# Antibody Fv variants against a bacterial mannose-1-phosphate guanylyltransferase 1

Target sequence: MGEREVEIRVEKPWGHERIWANTDRYVGKLLVIETGKRLSLQYHRIKDETILVLRGVLRLELEDDSGALVAHELGPGEHRRIPTGRRHRFSAIERAELVEVSTPELDDVVRIEDDFGREGTSNP

Starting Fv: VH: QITLKESGPTLVKPTQTLTLTCTFSGFSLSTSGMYVSWIRQPPGKALEWLALILSDIRKGNNPSLKSRLTVTKDTSKNQVVLTMTNMDPVDTATYYCARDEGRISLAYWGQGTLVTVSS VL: DIQMTQSPSSLSTSVGDRVTITCRASQGIGRNLAWYQQKPGKAPKLLIYEASNLASGVASRFSGSGSGTDFTFTISSLQPEDVATYFCQQNLGGTVTFGQGTKLEIK

Numbering is sequential along each chain. Binder residues carry a VH or VL label, and unlabelled residues belong to the target. All structures and outcomes were computed, and none was confirmed by experiment.

The site lay mostly in loops, with Tyr43 and Glu63 contributed by strands. In the starting model, VH Asp100 formed a salt bridge with Arg45, while VH Arg103 paired with Glu63 and lay against Tyr43 and Arg87. VH Tyr35 and VH Leu52 met Ile46, VH Arg58 reached the acidic Glu105 and Asp107, and VL touched Arg45, Asp65, Ser66 and Gly85. Each trial made one replacement in the best design so far and was compared with it.

## Trial 1: VH Gly60 to Ala

Replacing VH Gly60 with Ala in CDR-H2 made predicted binding stronger, and the change was kept. The glycine had grazed Ile46, whereas the alanine made no consistent target contact in this model, so the contacts did not explain the gain.

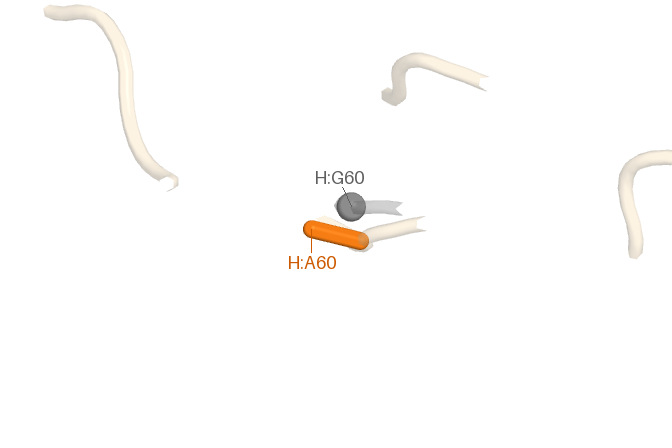
VH Gly60 to Ala, with the old side chain gray and the new one orange; target residues, blue in other close-ups, are too distant to appear. In every panel, a dashed line is a polar contact in that particular model; the text follows the consensus of the predictions, so the two can differ.

## Trial 2: VL Ile29 to Ser

With Ser in place of VL Ile29 in CDR-L1, the Fv was predicted to bind more weakly, so Ile stayed. Both residues only brushed Asp65, and VL Leu92 gained packing against Arg86. The isoleucine may have supported the loop from within, which a small polar side chain would do poorly.

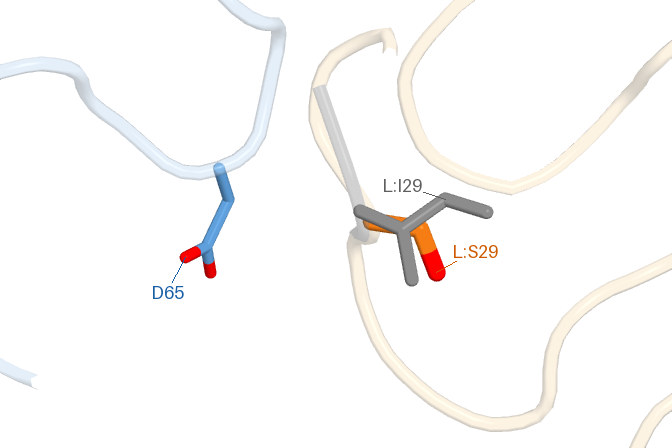
VL Ile29 to Ser beside target Asp65.

## Trial 3: VH Ile57 to Leu

Changing VH Ile57 to Leu in CDR-H2 strengthened predicted binding and was carried forward. Faint contacts with Pro104 and Glu105 became equally faint ones with Asp24 and Glu105. VL Leu92 gained packing against Arg86, but that had also happened in the weaker variant of trial 2, leaving the cause unclear.

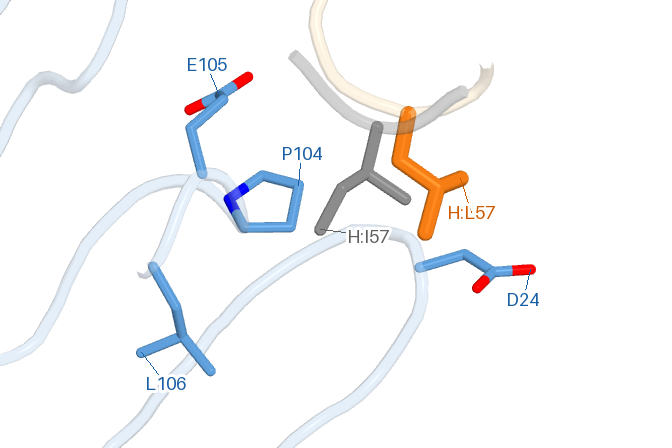
VH Ile57 to Leu with target Asp24, Pro104, Glu105 and Leu106.

## Trial 4: VL Val96 to Trp

The variant with VL Val96 changed to Trp in CDR-L3 was predicted to bind more tightly and became the best design so far. Valine had scarcely reached Arg45, while tryptophan packed against it. Arg45 also gained packing from VH Leu52 and a hydrogen bond from the VL Gly94 backbone. A broad aromatic ring is a good partner for arginine and may have helped seat it.

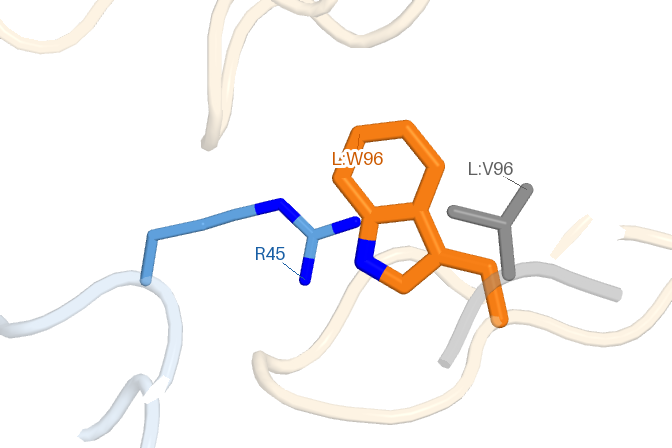
VL Val96 to Trp beside target Arg45.

## Trial 5: VH Ser32 to Tyr

Predicted binding was essentially unchanged when VH Ser32 in CDR-H1 became Tyr, and Ser was retained. In this model the serine only skimmed Gly120. Tyrosine hydrogen-bonded to the backbones of Val109 and Arg111 and lay against Val109, Val110 and Gly120 through Ser122. The cost of burying polar groups or ordering a loop may have offset these added contacts.

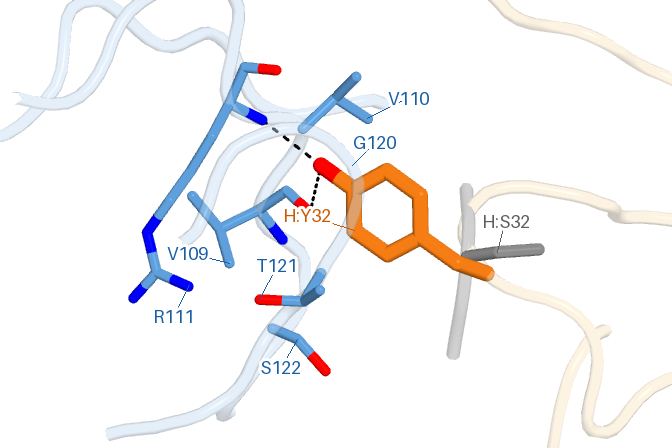
VH Ser32 to Tyr with target Val109 through Arg111 and Gly120 through Ser122.

## Trial 6: VL Gly28 to Arg

Replacing VL Gly28 with Arg in CDR-L1 weakened predicted binding, and the variant was set aside. Arginine rested against Asp65 without forming a salt bridge, and the glycine's backbone hydrogen bond to Arg86 disappeared. VL Ser67 also lost its bond to the Ser66 backbone. These losses apparently outweighed a new bond from the VH Glu101 backbone to Tyr43.

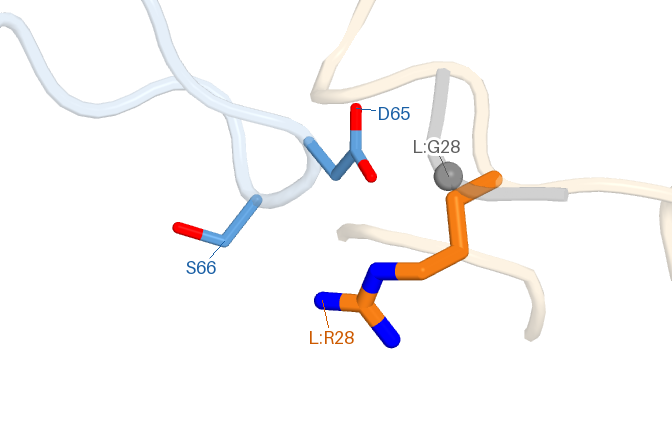
VL Gly28 to Arg near target Asp65 and Ser66.

## Trial 7: VH Leu52 to Thr

Predicted binding was weaker after VH Leu52 in CDR-H2 became Thr, so Leu remained. Leucine had covered both Arg45 and Ile46. Threonine kept the Arg45 contact and added a hydrogen bond to it, but gave up Ile46, which VH Ala60 now touched. A backbone bond to Arg45 was also lost at VL Gly94 and another gained at VL Gly93. The larger hydrophobic side chain probably filled this space better.

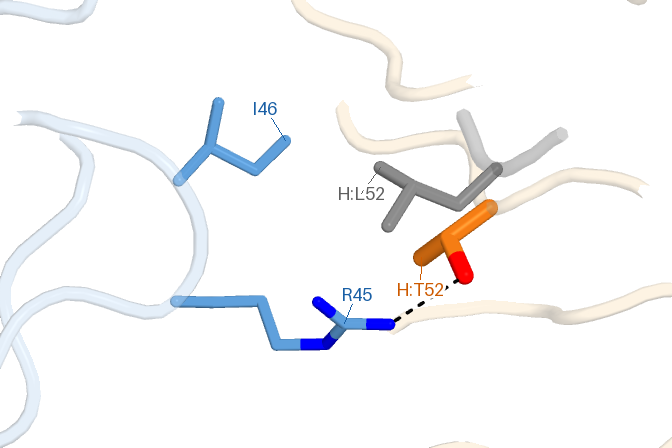
VH Leu52 to Thr with target Arg45 and Ile46.

## Trial 8: VH Gly102 to Pro

With VH Gly102 changed to Pro in CDR-H3, the Fv was predicted to bind far more weakly, and the replacement was dropped. Glycine had lightly touched Tyr43 and Arg45. Proline packed against Tyr43, but VH Leu52 lost its packing on Arg45. Proline restricts backbone angles and may have strained the loop between the salt-bridging VH Asp100 and VH Arg103.

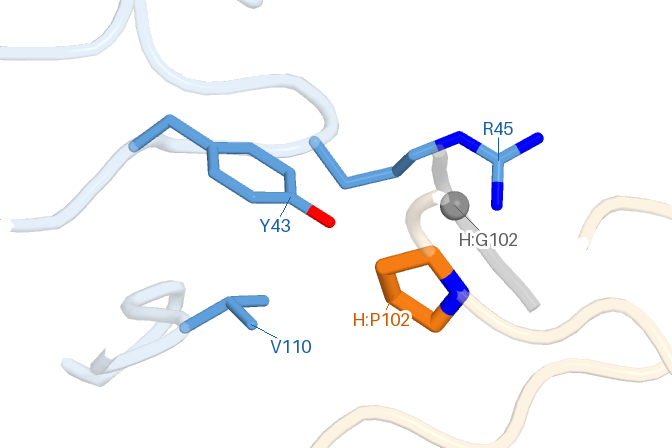
VH Gly102 to Pro with target Tyr43, Arg45 and Val110.

## Trial 9: VL Gly30 to Lys

Lys in place of VL Gly30 in CDR-L1 made predicted binding much weaker, so Gly stayed. The glycine had formed a backbone-to-backbone hydrogen bond with Asp65. The variant could not be placed reliably on the target, leaving its contacts unknown. Such a close approach of the main chains plausibly left no room for a long side chain.

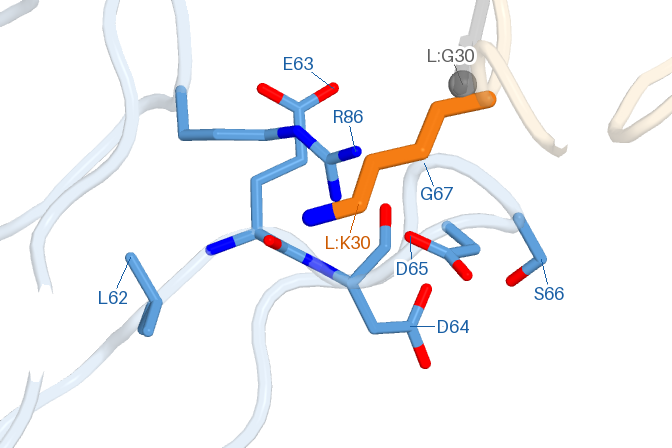
VL Gly30 to Lys, laid onto the earlier design's pose, with target Leu62 through Gly67 and Arg86.

## Trial 10: VH Asp100 to Tyr

Changing VH Asp100 to Tyr in CDR-H3 gave far weaker predicted binding and was not kept. Aspartate had packed against Arg45 and formed a salt bridge with it. No trustworthy arrangement of the complex emerged with tyrosine, which presumably left Arg45 without its charge partner while crowding it with a bulky ring.

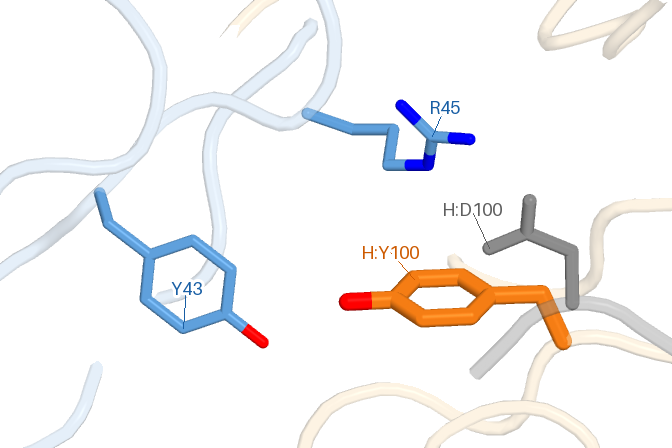
VH Asp100 to Tyr, laid onto the earlier design's pose, with target Tyr43 and Arg45.

## Trial 11: VL Leu92 to Lys

The Fv was predicted to bind much more weakly when VL Leu92 in CDR-L3 became Lys, and Leu was retained. Leucine had rested on Gly85. Lysine lost that contact and brought a positive charge close to Arg86, which lost its hydrogen bond to the VL Gly28 backbone. Repulsion and poorer packing probably both contributed.

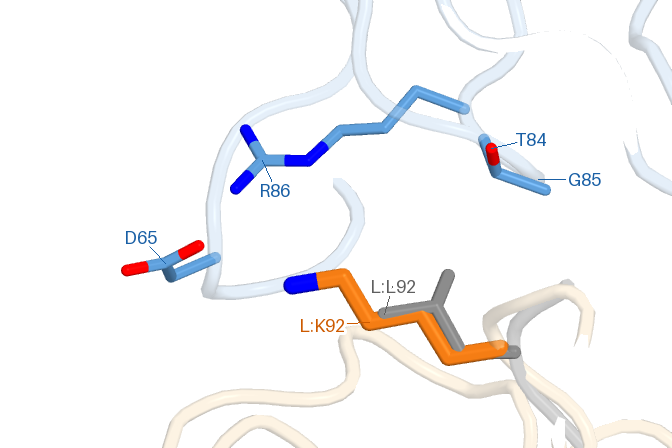
VL Leu92 to Lys with target Asp65, Thr84, Gly85 and Arg86.

## Trial 12: VH Arg103 to His

Replacing VH Arg103 with His in CDR-H3 greatly weakened predicted binding, so Arg remained. Histidine preserved the packing and backbone hydrogen bond with Tyr43. It lost the salt bridge to Glu63, the bond to the Gly85 backbone and the packing against Arg87. Arginine's reach and charge appeared to be worth more than any repulsion from the nearby Arg87.

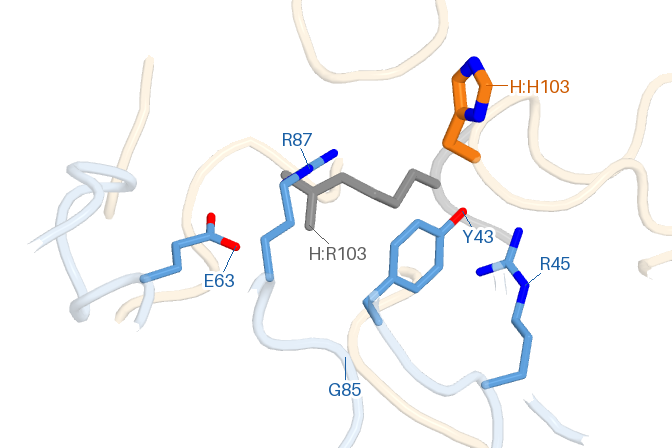
VH Arg103 to His with target Tyr43, Arg45, Glu63, Gly85 and Arg87.

## Trial 13: VH Arg58 to Gly

Predicted binding was stronger with VH Arg58 changed to Gly in CDR-H2, and this became the best design so far. In the preceding model, arginine had lain against Glu105 and Asp107 without its original salt bridge. Glycine only grazed these residues and Ile46, but VH Leu54 now packed against Asp107 and Asp108, and VH Tyr35 against Val110. Removing the long side chain may have let VH settle closer, outweighing hydrogen bonds lost at VL Ser67 and VL Gly94.

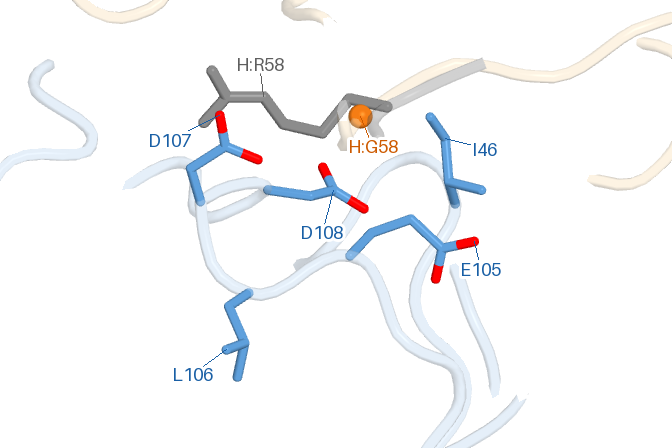
VH Arg58 to Gly with target Ile46 and Glu105 through Asp108.

## Trial 14: VL Gly28 to Trp

Trp in place of VL Gly28 made predicted binding far weaker and was discarded. Tryptophan packed against Asp65 and Arg86 and hydrogen-bonded to the Asp65 backbone. However, the glycine's backbone bond to Arg86 vanished, along with the bond between VL Gly30 and Asp65 and the packing of VL Leu92 on Arg86. Together with trial 6, this suggested that bulk here disrupted the close fit of the CDR-L1 backbone.

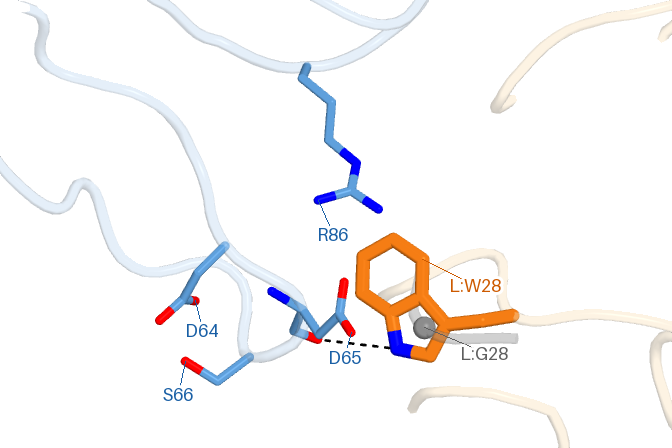
VL Gly28 to Trp with target Asp64, Asp65, Ser66 and Arg86.

## Trial 15: VH Gly58 to Lys

With VH Gly58 changed to Lys, the Fv was predicted to bind more weakly, so Gly stayed. Where glycine had made little contact, lysine packed against Glu105 and Asp107 and formed a salt bridge with the latter. VL Gly94 regained its bonds to Arg45. Yet VH Leu54 lost Asp107, VH Tyr35 lost Val110, and VH Ser32 lost a bond to Ser122. Like arginine, lysine seemed to make its contacts at the expense of its neighbours' packing.

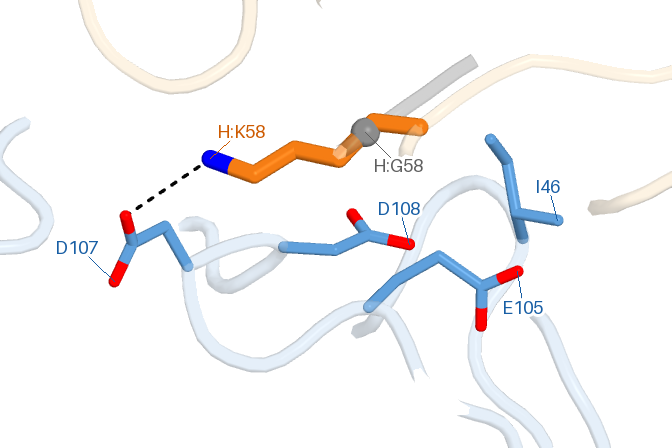
VH Gly58 to Lys with target Ile46, Glu105, Asp107 and Asp108.

## Trial 16: VH Arg103 to Gly

Replacing VH Arg103 with Gly left predicted binding much weaker, and Arg was kept. Glycine merely brushed Tyr43 and Val110, giving up the Glu63 salt bridge, the backbone bond to Tyr43 and the packing against Tyr43 and Arg87. Contacts also shifted elsewhere, with VH Leu52 losing Arg45 and VH Leu57 gaining Asp24 and Pro104. As with histidine, the result pointed to a need for a long, positive side chain.

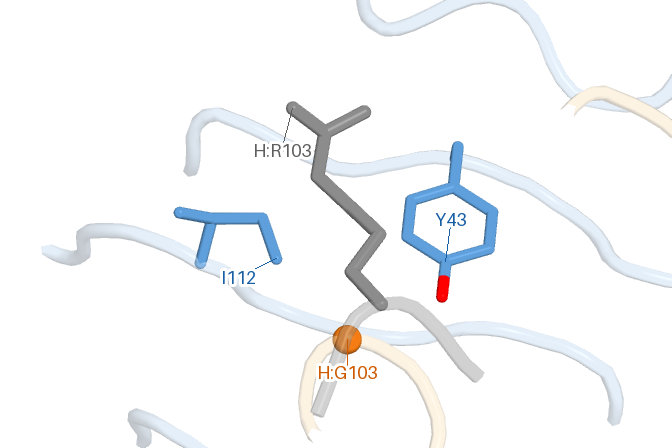
VH Arg103 to Gly, with the old binder laid onto the new pose, near target Tyr43 and Ile112.

## The final design

The best design overall came from trial 13 and combined VH Ile57 to Leu, VH Arg58 to Gly, VH Gly60 to Ala and VL Val96 to Trp. It was predicted to bind far more tightly than the start, with a confidently modelled interface.

Final Fv: VH: QITLKESGPTLVKPTQTLTLTCTFSGFSLSTSGMYVSWIRQPPGKALEWLALILSDLGKANNPSLKSRLTVTKDTSKNQVVLTMTNMDPVDTATYYCARDEGRISLAYWGQGTLVTVSS VL: DIQMTQSPSSLSTSVGDRVTITCRASQGIGRNLAWYQQKPGKAPKLLIYEASNLASGVASRFSGSGSGTDFTFTISSLQPEDVATYFCQQNLGGTWTFGQGTKLEIK

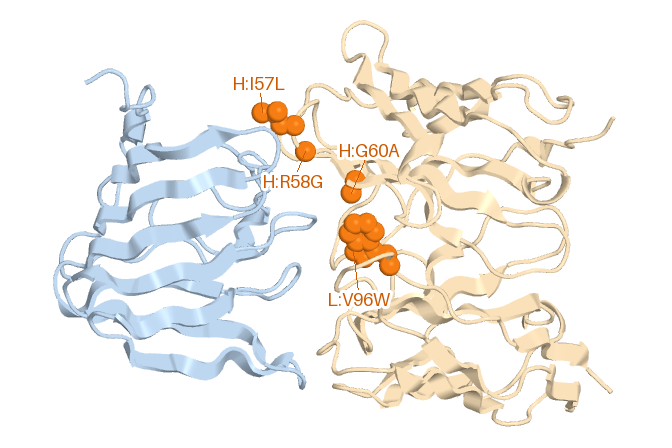
The whole final complex, with the target pale blue, the binder pale orange and the side chains that differ from the start as orange spheres.

## What this target wants from a binder

The predictions favored complementary charges in CDR-H3, with VH Asp100 facing Arg45 and VH Arg103 reaching Glu63 while lying against Tyr43 and Arg87. Around Arg45 and Ile46, the preferred design offered hydrophobic or aromatic surfaces from VH Tyr35, VH Leu52 and VH Ala60, the last of which met Ile46 in the final model. VL Trp96 also helped, although its Arg45 contact came and went between models, and VH Leu57 was preferred to Ile for no evident reason. Beside Gly85 and Arg86, the nonpolar VL Leu92 fared much better than a positive residue.

Glycine was favored at VL positions 28 and 30, where the backbone made the hydrogen bonds, and at VH position 58, where it apparently let VH Leu54 reach Asp107 and Asp108. The predictions argued against long or bulky side chains at these positions, even positive ones facing acidic residues. They also argued against proline at VH position 102, a smaller polar residue at VH position 52, and giving up either CDR-H3 salt bridge.